# Designing a nanobody against the HicA toxin

The target is HicA, the toxin of a bacterial toxin-antitoxin pair. The site spans strand residues, adjoining loops and parts of two helices.

Target sequence: MDKRSVEKGLQKKGFVKDGGDHHYFVYFSMEGKKTPVKTKTSHGSSKYKTLGAPLIAQMARQCKLTKQEFTDLIECPLSQKKYEEQLLDQEII

Starting nanobody: QVQLQESGGGLVQAGGSLRLSCAASGTIDSIGIGGWYRQAPGKERELVASIFPGDNTYYADSVKGRFTISRDNAKNTVYLQMNSLKPEDTAVYYCAVIDWKDLFTPDQYPYWGQGTQVTVSS

Computed backbone of the complex, before any changes:
Amino acid sequence: MDKRSVEKGLQKKGFVKDGGDHHYFVYFSMEGKKTPVKTKTSHGSSKYKTLGAPLIAQMARQCKLTKQEFTDLIECPLSQKKYEEQLLDQEII
Amino acid sequence: QVQLQESGGGLVQAGGSLRLSCAASGTIDSIGIGGWYRQAPGKERELVASIFPGDNTYYADSVKGRFTISRDNAKNTVYLQMNSLKPEDTAVYYCAVIDWKDLFTPDQYPYWGQGTQVTVSS
């Protein structure tokens, strides 16, 4: 998956980029509450423009999603509302 | 430390428009996350719209396509443009703001306005 597209997709779904060097993204609820859910897109290497399957799998787990659900979150079928409902149902937030 | 002043509410006929404003003053650095909530009599307060850093927005299904949240960072002001108003939009509307500097702190706290009445007649 394209790194820029994944980062933009996260931000469209309530993730906010922290000012750190490793491109951390923290999920904030629809009401703006900071949650313990966070992920990152790279480990400091800028020469790769695509995210490999192992990193996508790691990001999906960090977002408390399957790989398919993570792809759906980024590509729009999984809305922020539905994602937040899933997190609440799992008592993660 | 931070005061929110809502304005722009009032009485309007169905199909009309109103623009709500929420001006933040005091020791605020900048708006990190802004939101509009509403509470109708006998109901719980509900989120209407929110605006995130980078101007990503969320809307409740009941207002999507009719309401637009926006902000003016130079004035530390959040807006809600409400078009095609319906009687079921009648409520007290509250602004909430989280200061940018507080977004990633453990003690994140939203500031709340006093509310502005919106009444939509049929």

Both chains are numbered sequentially, without an antibody scheme. All structures and binding effects here are computed, not measured. Each mutant is built on the running best and compared with it. Changes are always in the binder.

## CDR3 beside the target's loop

Q: Binder Pro106 makes no steady contact, while Gln108 hydrogen-bonds to the backbone of target Gly32 and Lys34 and rests against Lys33 and Lys34. What does P106E/Q108I do?

A: Predicted binding is sharply reduced, and no reliable pose emerges. Isoleucine's side chain cannot hydrogen-bond and glutamate lacks proline's rigidity, so either change could be responsible.

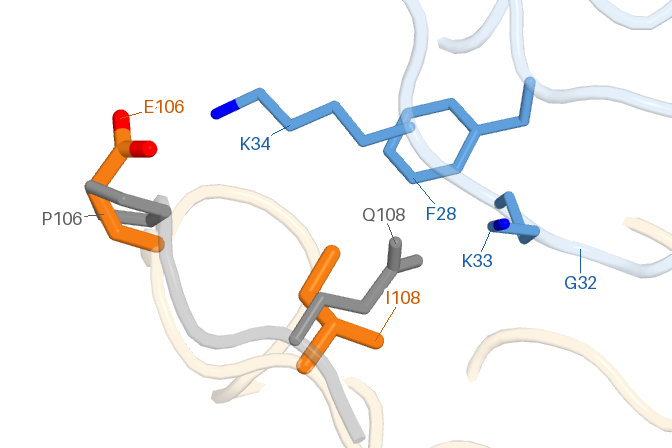
Q108I and P106E near target Gly32, Lys33 and Lys34, with old side chains gray, new ones orange and target residues blue. Here and below, any dashes link polar atoms that lie close in one sampled model; the text follows the consensus of the predictions, so the two can differ.

Q: Binder Thr105 only grazes target Lys34. What happens with T105K/P106E/Q108I?

A: This mutant is also predicted to be very damaging, with an uncertain pose. The added lysine does not rescue the other two changes.

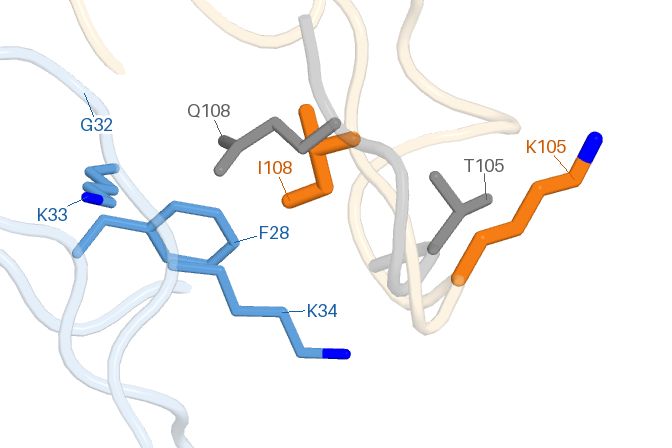
Q108I and T105K near target Phe28, Gly32, Lys33 and Lys34.

## The surface around target Phe28

Q: Binder Ser50 hydrogen-bonds to the target's Met30 backbone, Phe52 lies against Phe28 and Met30, and Phe104 covers Val16, Asp18, Val26 and Phe28. How does S50I/F52S/F104R fare?

A: Predicted binding is greatly reduced, leaving no dependable pose. A hydroxyl and two aromatic rings go together, so their costs cannot be separated.

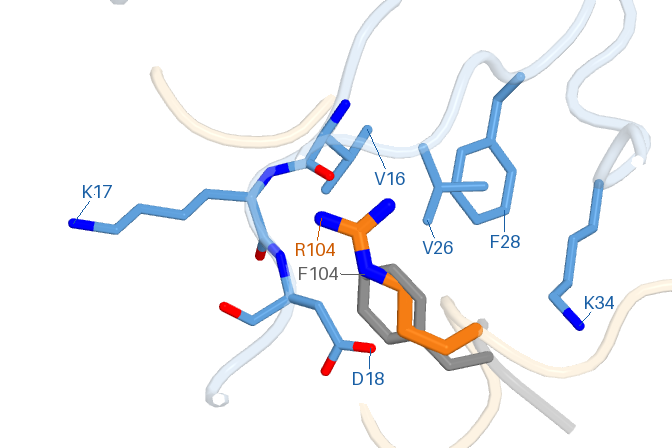
F104R, overlaid on the earlier design's pose, with target Val16, Asp18, Val26 and Phe28.

Q: In CDR1, Ile33 sits against target Phe28 and Gly32. What about I33L?

A: It is predicted to be highly damaging, and the binder cannot be placed with confidence. Leucine is equally large and hydrophobic but branches farther from the backbone, which suggests that shape matters here.

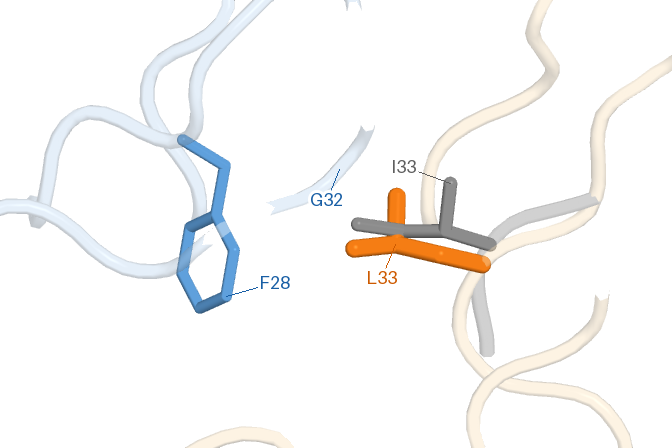
I33L beside target Phe28 and Gly32.

## CDR2 and its neighbours

Q: Binder Asp29 has no steady contact, Asn56 hydrogen-bonds to the target's Gln11 backbone and touches Lys12, and Ile98 meets Gly32. What follows from D29T/N56G/I98K?

A: Predicted binding is improved, and this mutant becomes the running best. Thr29 makes no steady contact either, Gly56 only brushes Gln11 and Lys12, and Lys98 hydrogen-bonds to the Gly32 backbone. Binder Gln108 gives up its own bond there and its packing on Lys34, while Phe52 reaches target Gly14 and Trp100 reaches Val16. Lysine's long reach may suit that backbone, but no single change can take the credit.

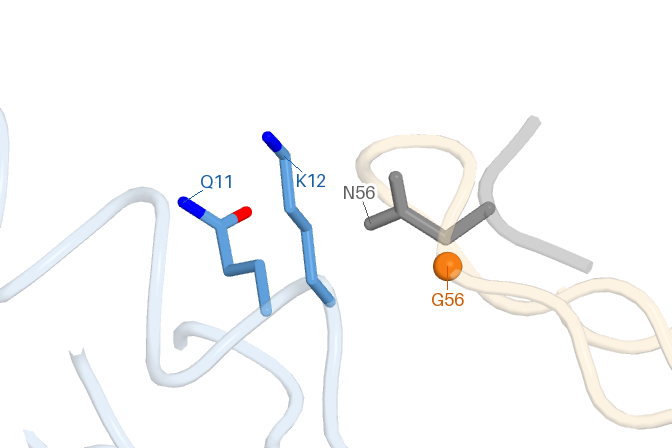
N56G beside target Gln11 and Lys12.

Q: Binder Tyr58 leans on target Met30. What is the effect of Y58R?

A: Predicted binding is strongly reduced, with no convincing pose. A positive charge may be unwelcome near Met30 and the target's Lys81.

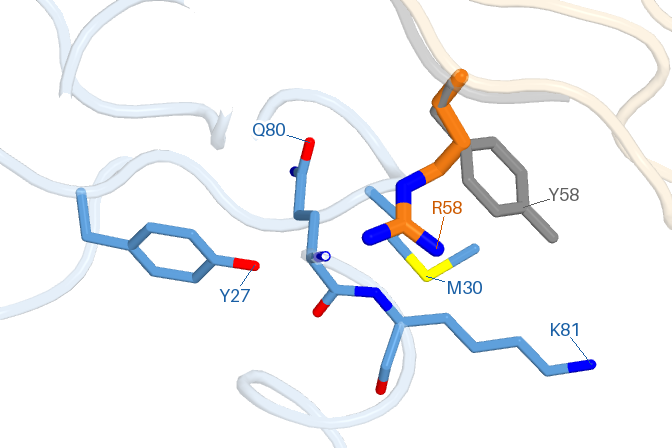
Y58R near target Tyr27, Met30, Gln80 and Lys81.

Q: Binder Gly54 skims target Gln11, and Gly56 skims Gln11 and Lys12. How does G54P/G56S compare?

A: The pair is predicted to be tolerated, and the running best stays. Pro54 packs against Gln11, while Ser56 bonds to its backbone and touches Lys12. Binder Phe52 loses target Gly14, perhaps offsetting those gains.

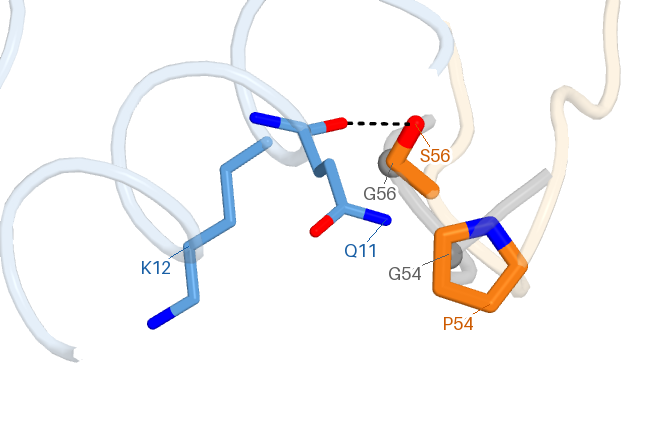
G56S and G54P beside target Gln11 and Lys12.

Q: Ser50 bonds to the target's Met30 backbone. What does S50Q bring?

A: Predicted binding is reduced. Gln50 keeps the bond and adds packing on Met30, and binder Tyr37 and Gln108 gain hydrogen bonds. However, binder Ile33, Leu47 and Phe52 lose contact with target Gly32, Glu31 and Met30, respectively. The longer side chain probably disturbs the fit around this loop.

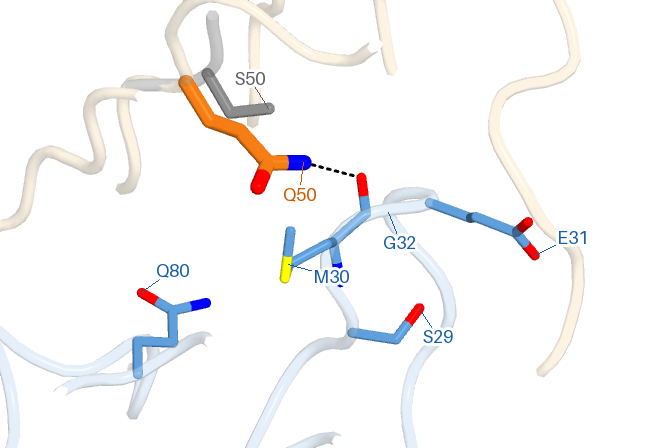
S50Q near target Ser29, Met30, Glu31 and Gly32.

Q: Returning to Tyr58, which rests on target Met30, what does Y58G do?

A: Predicted binding is essentially unchanged, so the tyrosine is kept. Gly58 hardly reaches Met30, while binder Asp61 gains packing on target Lys81. The ring seems dispensable, so arginine's earlier cost probably came from what it introduced.

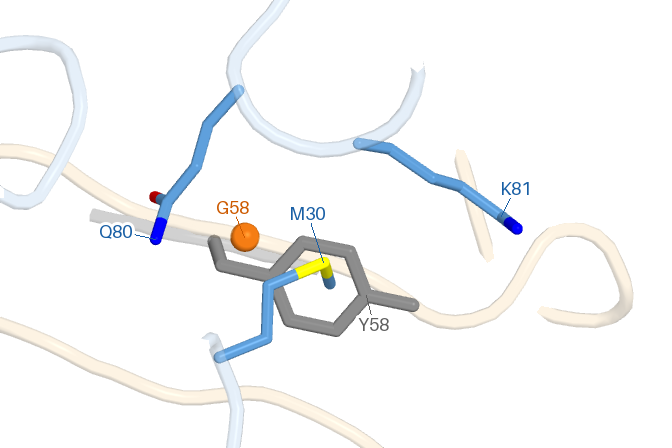
Y58G near target Met30, Gln80 and Lys81.

Q: Binder Phe52 now touches target Gly14, Phe28, Ser29, Met30 and Gln80, with Tyr58 also on Met30. What about F52L/Y58S?

A: This mutant is predicted to be severely damaging. Leu52 retains only Gly14, while Ser58 touches Met30 and hydrogen-bonds to Gln80. Since glycine is tolerated at 58, losing Phe52's broad ring is the likelier cause, though it is not isolated.

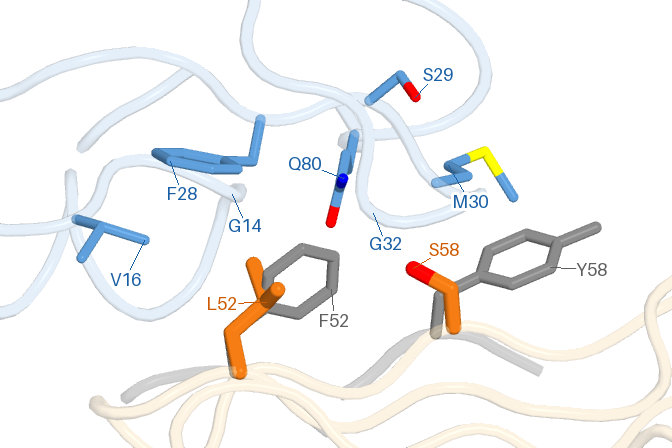
F52L and Y58S near target Gly14, Phe28, Met30 and Gln80.

Q: With Phe52 and Tyr58 placed as before, Phe104 covers target Val16, Asp18, Val26 and Phe28, and its backbone bonds to Lys34. How does F52Q/Y58F/F104Y perform?

A: Predicted binding is heavily reduced, and the pose is unresolved. Polar groups at 52 and 104 may suit these largely hydrophobic contacts poorly, but the three effects are entangled.

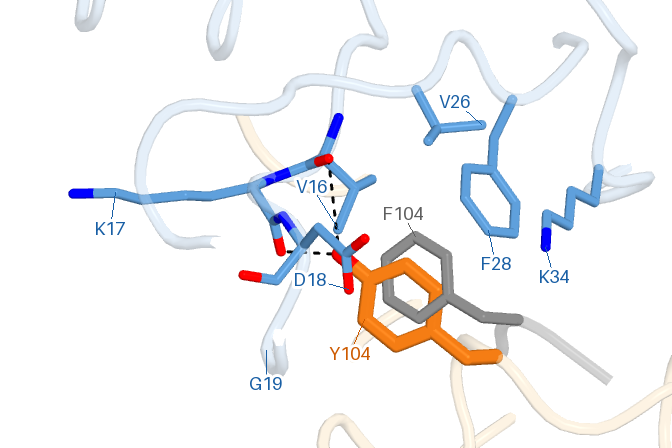
F104Y near target Val16, Asp18, Val26, Phe28 and Lys34.

Q: Gly54 makes only glancing contact with target Gln11. What comes of G54A?

A: The change is predicted to be advantageous and joins the running best. Ala54 packs against Gln11, although binder Phe52 loses Met30. The methyl group plausibly fills a small gap or steadies the loop.

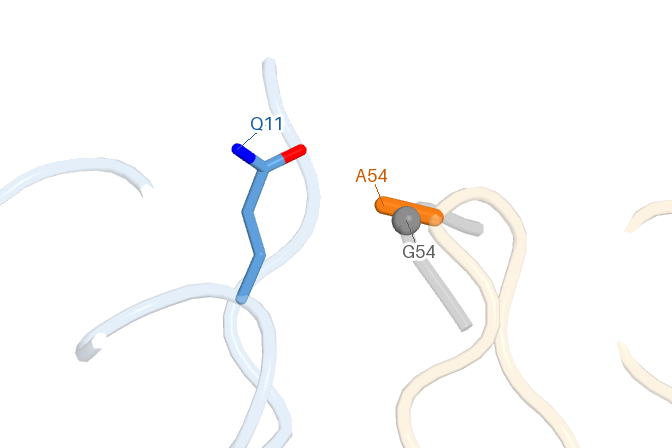
G54A beside target Gln11.

Q: Phe52 contacts target Gly14 and Phe28, Thr57 grazes Lys12 and Gln80, and Phe104 covers the Val16 and Phe28 patch. What does F52M/T57P/F104L do?

A: Predicted binding is much reduced, without a trustworthy pose. Hydrophobic replacements may not reproduce the flat rings, though proline could also distort the backbone.

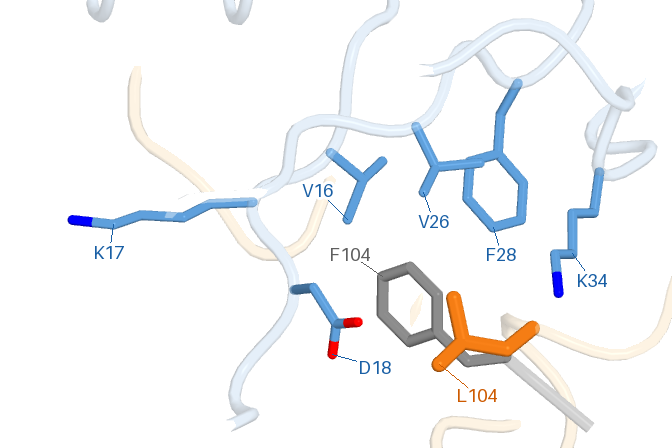
F104L near target Val16, Asp18, Val26 and Phe28.

Q: Gly56 lightly touches target Gln11 and Lys12. What happens with G56I?

A: It is predicted to be very damaging. Ile56 packs against both and binder Tyr37 gains a bond to the Glu31 backbone, but Ala54 loses Gln11 and Phe52 loses Gly14. Asparagine and serine fit here in earlier designs, so a bulky, branched side chain may force the loop out of position.

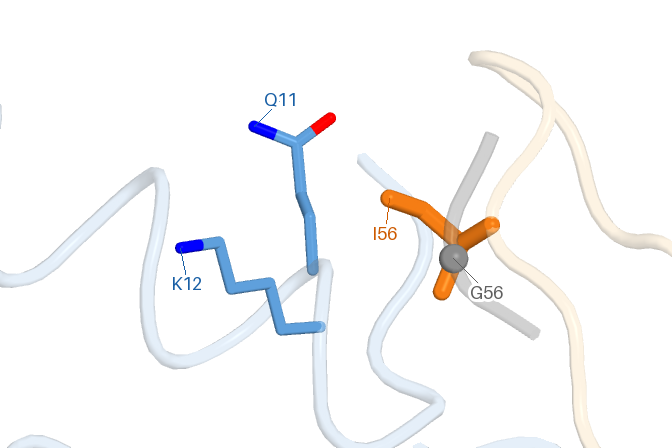
G56I beside target Gln11 and Lys12.

Q: Phe52 lies on target Gly14 and Phe28. How does F52W fare?

A: Predicted binding is sharply reduced, and no clear pose remains. Tryptophan is still aromatic, but its double ring is probably too large for this space.

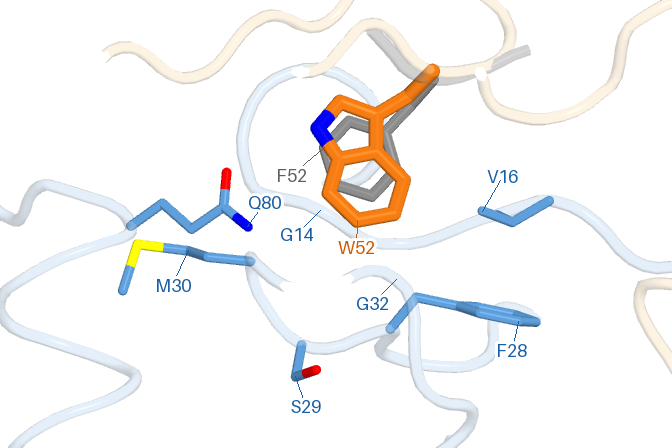
F52W near target Gly14, Val16, Phe28 and Met30.

## CDR3, CDR1 and the target's strands

Q: Binder Trp100 rests on target Val16, and Thr105 has no steady contact. What does W100R/T105K do?

A: Predicted binding is improved, and both changes are carried forward. Arg100 hydrogen-bonds to the target's Lys17 backbone, Lys105 just brushes Lys34, and binder Phe52 regains Met30. Arginine's long, hydrogen-donating side chain may suit an exposed strand edge, but neither change is tested alone.

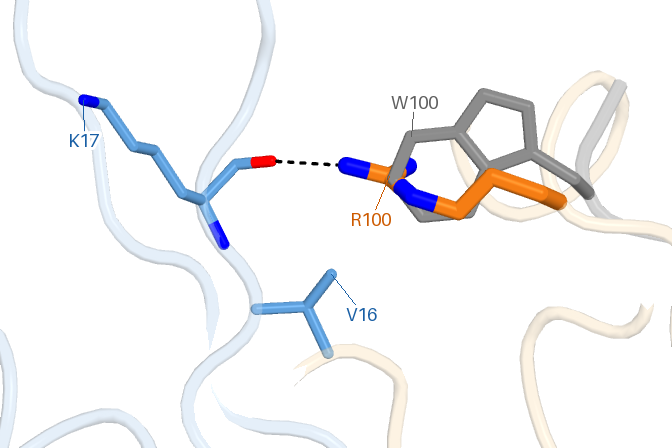
W100R beside target Val16 and Lys17.

Q: Binder Asp107 has no steady target contact. What about D107R?

A: The change is predicted to be damaging. Arg107 makes no steady contact either, and binder Phe52 loses target Met30. Direct contacts do not explain this, though more positive charge may be unfavorable near a lysine-rich surface.

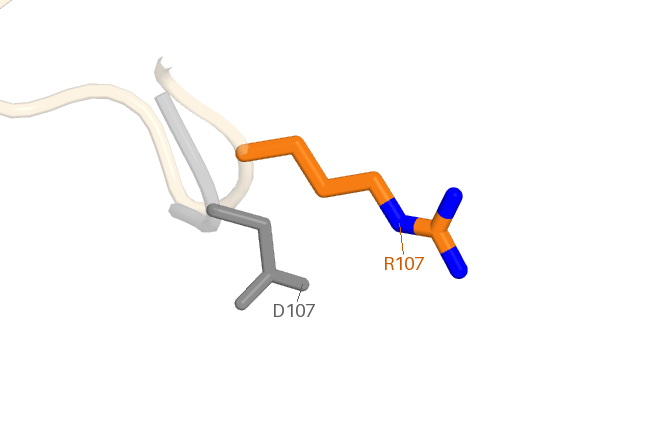
D107R, with no target residue close enough to be drawn.

Q: Ile33 touches target Phe28 and Gly32, and Phe104 now includes Lys17 in its patch. How does I33M/F104Y compare?

A: Predicted binding is greatly reduced, with no reliable pose. Methionine lacks isoleucine's branching and tyrosine adds a hydroxyl, and either could spoil a close fit.

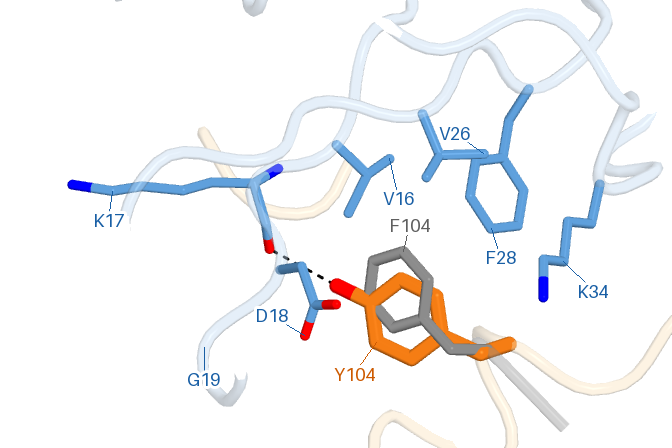
F104Y near target Val16, Lys17, Asp18, Val26 and Phe28.

## The whole interface

The best design carries D29T/G54A/N56G/I98K/W100R/T105K. Its predicted binding is greatly improved over the start, and its modelled interface is moderately confident.

Final nanobody: QVQLQESGGGLVQAGGSLRLSCAASGTITSIGIGGWYRQAPGKERELVASIFPADGTYYADSVKGRFTISRDNAKNTVYLQMNSLKPEDTAVYYCAVKDRKDLFKPDQYPYWGQGTQVTVSS

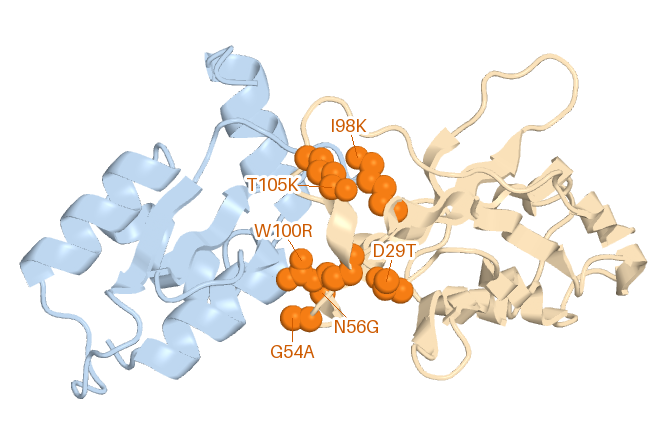
The final complex, with the target pale blue, the binder pale orange and side chains that differ from the start as orange spheres.

The predictions favor a closely fitted hydrophobic core around target Phe28, made by binder Ile33, Phe52, Leu103 and Phe104. Isoleucine at 33 and phenylalanine at 52 resist even similar replacements. Every mutant replacing Phe104 also fares poorly, though always alongside other changes.

Around this core, they favor hydrogen bonds to the target's backbone: a small Ser50 for Met30 and, with less direct evidence, the long Lys98 and Arg100 for Gly32 and Lys17. Near target Gln11, small side chains suit best, with alanine at 54 and glycine at 56. In the framework, binder Tyr37 and Leu47 rest on the Met30 and Glu31 loop, and Asp61 forms a salt bridge with Lys81, all left unvaried.

The predictions argue against extra bulk at 50, 52 and 56, arginine at 58 or 107, and the P106E/Q108I pair. A new contact is no sure gain when it comes at the expense of the packing beside it.